The target is an RNA methyltransferase from Bacteroidota, or possibly one domain of it. The site is a set of strands and neighbouring loops, where methionines and aromatic residues lie among many lysines and arginines.

Target sequence: MAYNENTVQRIRGFLQHTGMDFYEKEMFRGICFMVDDKMCCAAHIDKASGANYLLCRIGDEAYAGALEKDYVIPMEFTGKSMKGYVYVIEDGFRSAKDLAYWLQLCVDFNPFAKRSKRK

Starting design, a helical minibinder of 74 residues: SRDERVRRLKEILAKKDIKDPADREAMRRFMELLDKHGNSIAAAFAALLEEYGSSEAVVEVKFLIEEALDILDQ

All structures and outcomes here come from computational prediction, with nothing measured in an assay. The binder meets the site mainly through helices 3 and 4, and each step is compared with the working design, meaning the best one so far.

Step 1 is D20L+P21S+A42D+K62Q. Binder D20 forms a salt bridge with target K25, P21 has no stable contact, A42 touches target T78, and K62 lies against target M75 and F77. Predicted binding is reduced. L20 still touches K25 but cannot pair with its charge, and Q62 keeps F77 while losing M75. Either loss could contribute.

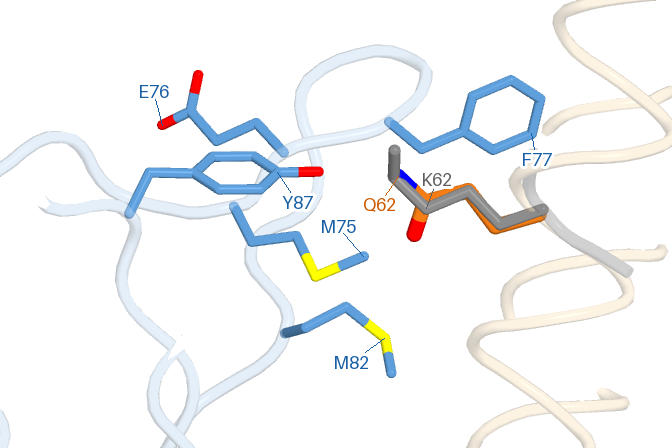
K62Q, with the old side chain in gray, the new one in orange, and target residues including M75, F77 and M82 in blue. In every panel, a dashed line is a polar contact in that particular model; the text follows the consensus of the predictions, so the two can differ.

Step 2 is E56Q, at the start of helix 4, where the glutamate pairs with target K25 and touches M27 and M39. Predicted affinity rises, and this becomes the working design. Q56 hydrogen bonds to K25 and rests against target M34 and M39. A neutral amide is probably easier to bury among methionines than a carboxylate.

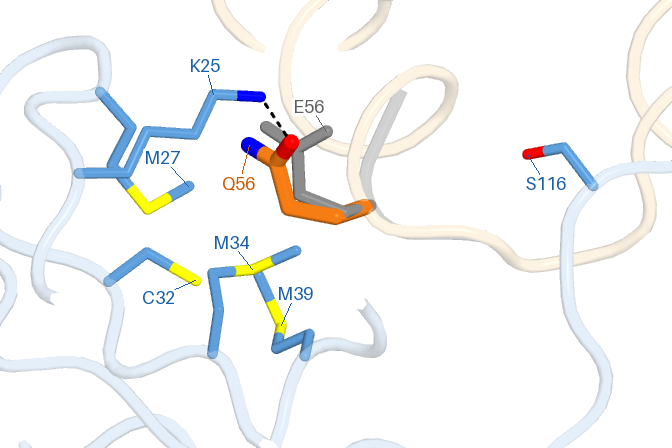
E56Q beside target K25, M27, M34 and M39.

Step 3 is D20V+F63R+L64F+E66R. Binder F63 sits among target M27, F28, H44, L55, M75 and Y87, while D20, L64 and E66 contact target K25, F28 and F77, respectively. The variant is predicted to bind far worse. It adopts a different pose, with V20, R63 and F64 off the interface and R66 paired with target D91. Putting a charge into the hydrophobic pocket around F63 is a plausible cause, though it is not tested alone here.

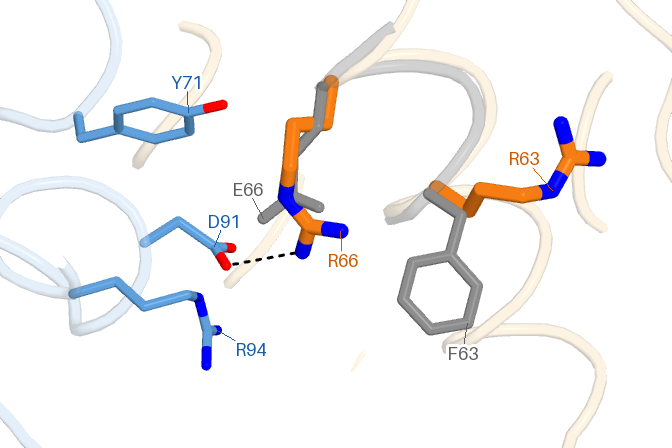
F63R and E66R near target Y71, D91 and R94, with the old binder overlaid on the variant's pose.

Step 4 is A22D, at a helix 2 alanine with no lasting target contact. The mutation is predicted to be harmless, and it is not kept. D22 reaches target S116 and K117, but these peripheral contacts appear to add little.

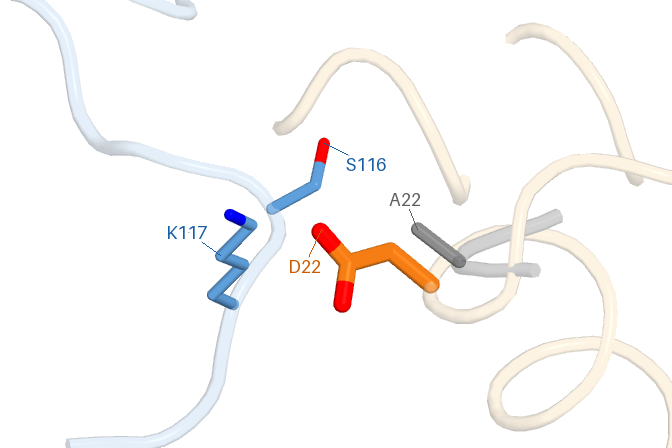
A22D with target S116 and K117.

Step 5, R29S, shortens a binder arginine in helix 2 that has no regular partner on the target. Predicted binding is essentially unchanged. Serine finds no partner either, and the working design keeps its arginine.

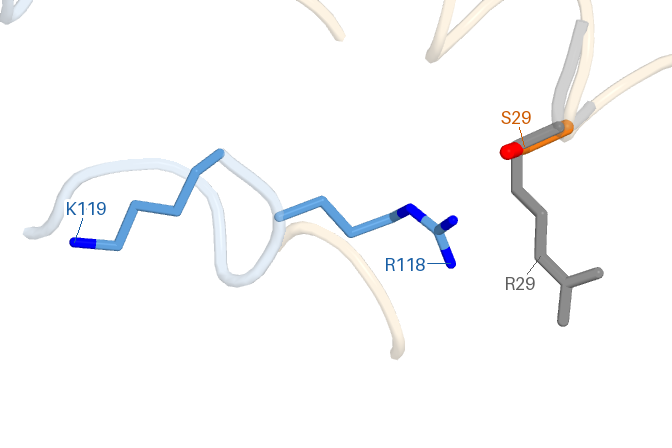
Binder R29S with target R118 and K119.

Step 6 is D23H+K62Q+E67V+D70E. Binder D23 pairs with target K25, E67 and D70 pair with target K47, and K62 lies across target M75, F77 and M82. Predicted affinity falls sharply. The binder shifts, bringing Q62 to the backbone of target E26, V67 onto F77 and M82, and E70 to target R57 and R118. Helix 3 loses contacts with F77 and M82, and the new salt bridges apparently cannot compensate for the disturbed packing.

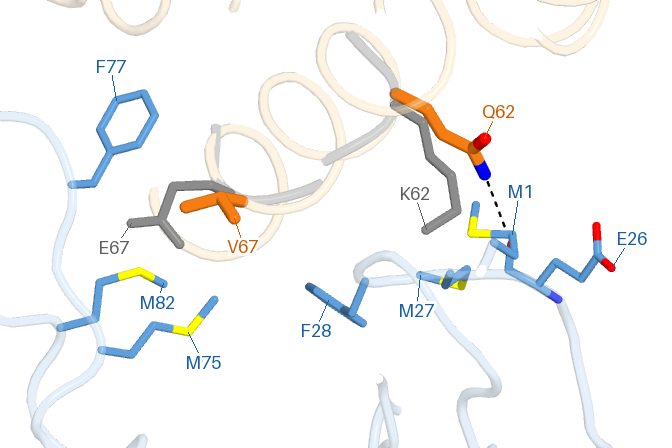
K62Q and E67V near target E26, F77 and M82, with the old binder overlaid on the variant's pose.

Step 7 is L49V+E60V+I65Y+E67M. Binder L49 grazes target M82, E60 hydrogen bonds to the backbone of target F28, I65 touches target F77, and E67 pairs with target K47. Together the mutations are predicted to be very harmful. V60 and M67 cannot make those polar interactions, Y65 stays on F77, and binder Q56 lets go of target K25. The loss of polar contacts may explain the drop.

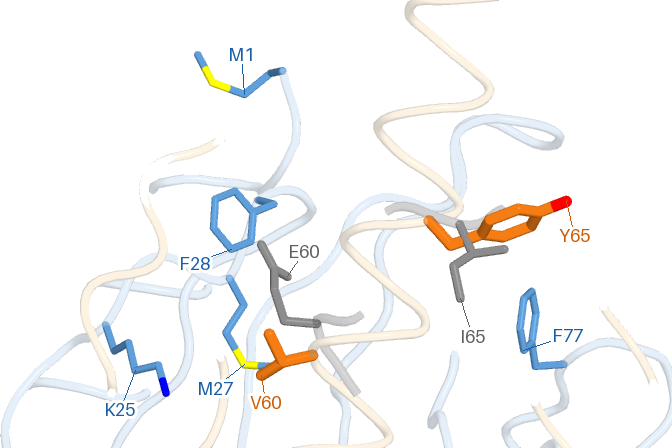
E60V and I65Y with target K25, M27, F28 and F77.

Step 8, Q56S, trims the glutamine that hydrogen bonds to target K25 and touches M34 and M39. This version is predicted to bind worse. Serine retains M39 and hydrogen bonds to target S116, but no longer reaches K25 or M34. Being neutral and polar seems insufficient here without glutamine's length.

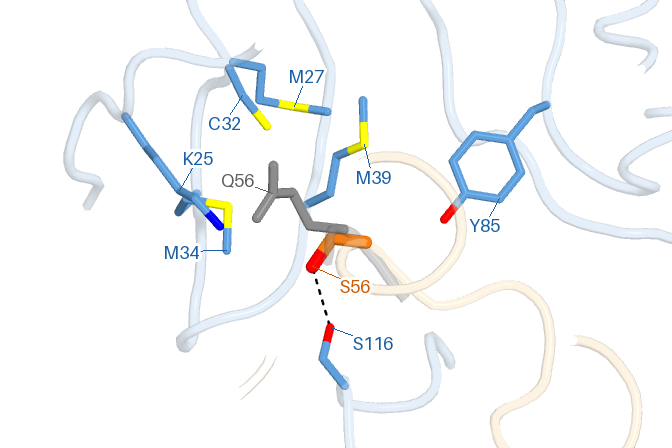
Q56S among target K25, M34, M39 and S116.

Step 9 is R29Q, again at the binder arginine that lacks a consistent target contact. Predicted affinity stays about level, so the mutation is left out. Like serine, glutamine remains clear of the target, suggesting a tolerant position.

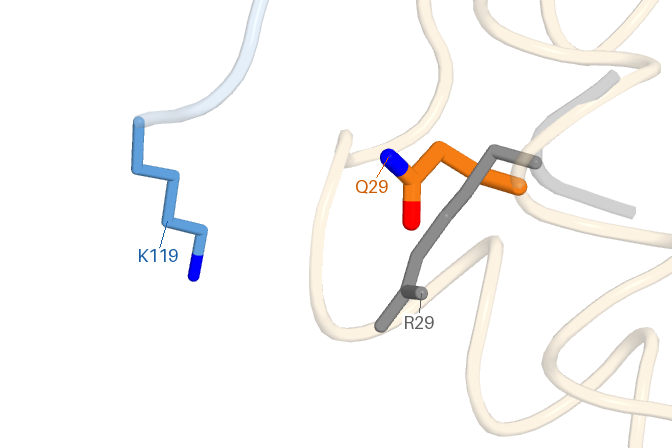
Binder R29Q with target K119.

Step 10 is I41F+F63Y+I65L+E66K. Binder I41, I65 and E66 all touch target F77, while F63 fills its pocket. Predicted binding is reduced. Y63 gains a hydrogen bond to target Y87 but loses L55 and M75. L65 stays on F77, whereas F41 leaves it and K66 only brushes it. Poorer packing at either patch could be responsible, as could the lost salt bridge between binder D70 and target K47.

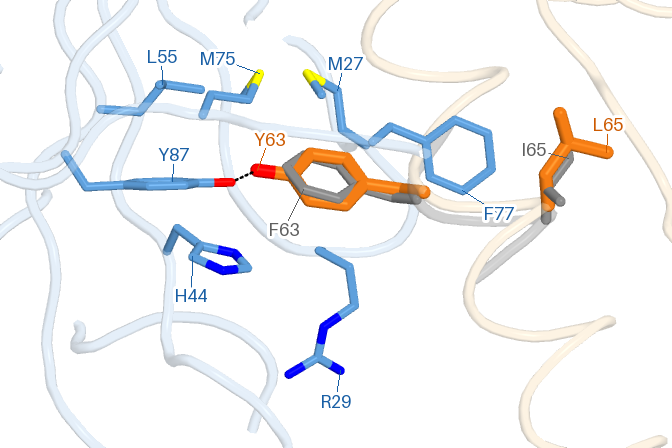
F63Y and I65L with target M27, L55, M75, F77 and Y87.

Step 11 is Y52E, at the end of helix 3, where the tyrosine skims target R115, S116 and K117. It makes little difference to predicted binding and is not adopted. E52 lies against K117 without forming a salt bridge, so a nearby positive charge does not by itself seem to reward an acid.

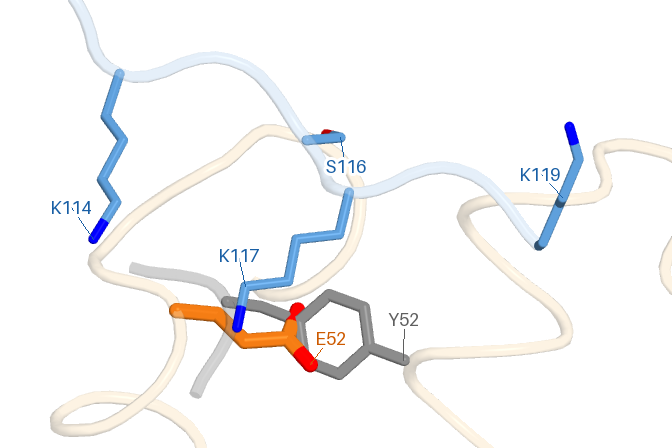
Y52E near target K114, S116, K117 and K119.

Step 12, E51K, reverses the charge of a helix 3 residue in faint contact with target K117 and K119. The swap is predicted to be harmless, and the working design stays as it is. K51 only grazes target R118, probably too loosely for its charge to matter.

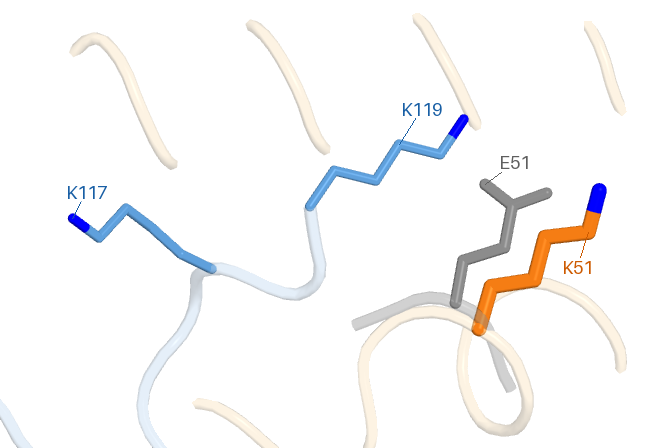
E51K near target K117 and K119.

Step 13 is A22D+D23T+A26V+K62M. In helix 2, A22 and A26 have no stable contacts and D23 pairs with target K25. In helix 4, K62 lies on target M75, F77 and M82. Predicted binding is improved, and all four mutations join the working design.

M62 keeps the lysine's partners, D22 touches target S116, and T23 and V26 stay off the target. The pose shifts, bringing binder A46 and L49 against target K80, while the salt bridges from positions 20 and 23 to K25 disappear. Methionine plausibly suits its nonpolar patch by offering lysine's reach without the charge. Still, K62M is not tested alone, so the gain belongs to the combination.

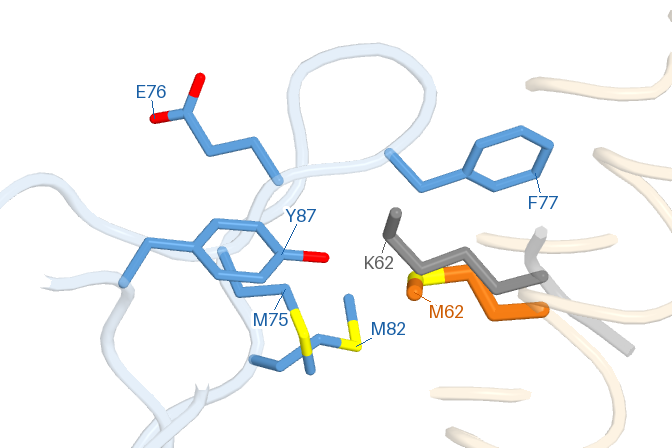
K62M with target M75, F77 and M82.

Step 14 is E50Q+S55V+Q56W+F63M. Binder E50 and S55 make only glancing contacts. Q56 now hydrogen bonds to target R57 and the M39 backbone, and F63 touches target M27, F28, L55 and M75. Predicted affinity falls steeply. W56 spreads over target M27, C32, M39, L55 and Y85, and V55 meets target R115 and S116, but M63 retains only M27. The added packing probably cannot replace the ring at 63 and the glutamine's hydrogen bonds.

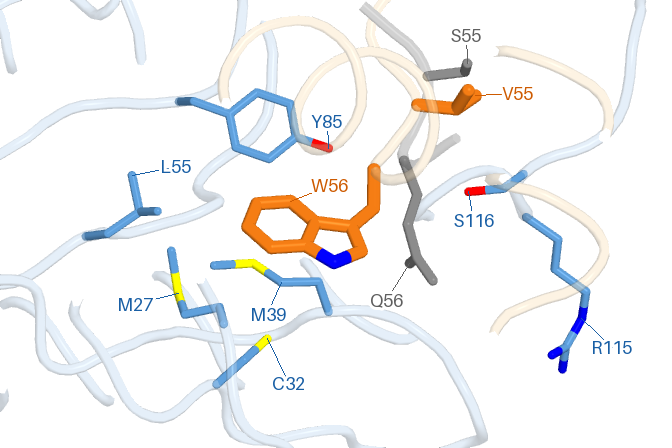
Q56W and S55V with target M27, M39, Y85, R115 and S116.

Step 15 is S54W, in the loop between helices 3 and 4. The serine touches target M82 and Y85 and hydrogen bonds to the backbone of target K83. This mutation is predicted to be strongly harmful. W54 keeps M82 and Y85 but loses the K83 bond, and the binder moves, giving up helix 3 contacts with target F77, K80 and M82. The indole is likely too bulky for this close approach.

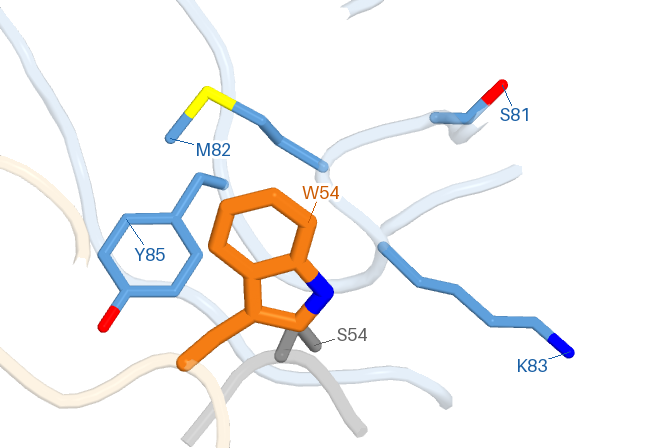
S54W beside target S81, M82, K83 and Y85.

Step 16, F63E, replaces the ring lying against target M27, F28, L55 and M75. Predicted binding is greatly reduced. E63 holds on to F28 alone. This single mutation isolates the importance of position 63, where a carboxylate presumably fills the pocket poorly and is costly to remove from water.

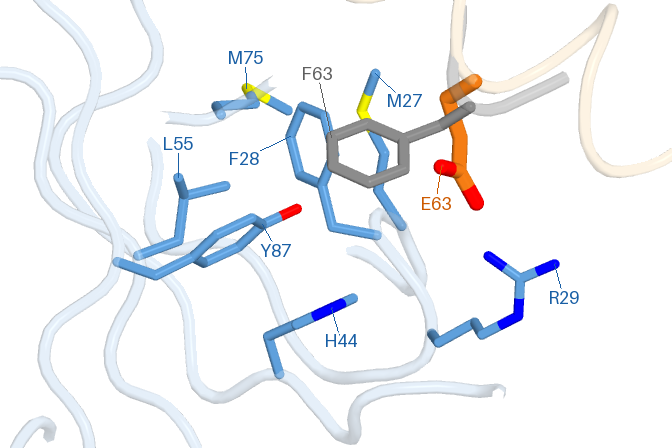
F63E with target M27, F28, L55 and M75.

The best design is the one from step 13, carrying A22D+D23T+A26V+E56Q+K62M, and it is predicted to bind far better than the starting design, with a confidently modelled interface.

Its sequence: SRDERVRRLKEILAKKDIKDPDTREVMRRFMELLDKHGNSIAAAFAALLEEYGSSQAVVEVMFLIEEALDILDQ

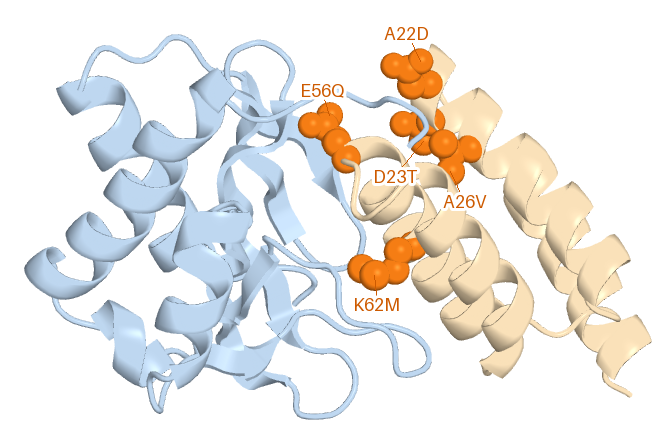
The whole final complex, with the target in pale blue, the binder in pale orange, and side chains that differ from the start as orange spheres.

Against this target, the predictions favor a hydrophobic face on helix 4, with phenylalanine at binder position 63 against target M27, F28, L55 and M75. Binder V59, M62 and I65, helped by I41, F45 and L49 from helix 3, cover the target's M75, F77 and M82 patch, although their individual contributions are not isolated. Position 56 does best with glutamine, which is neutral, polar and long enough to reach its partners, and position 54 with a small hydrogen-bonding serine. At the rim, binder E60 and D70 pair with target K25 and K47 and look worth keeping, while binder positions 22, 29, 51 and 52 tolerate the substitutions tried. The predictions argue against charge or loss of the ring at 63, bulk at 54, an acidic or short residue at 56, and replacing several polar rim contacts at once.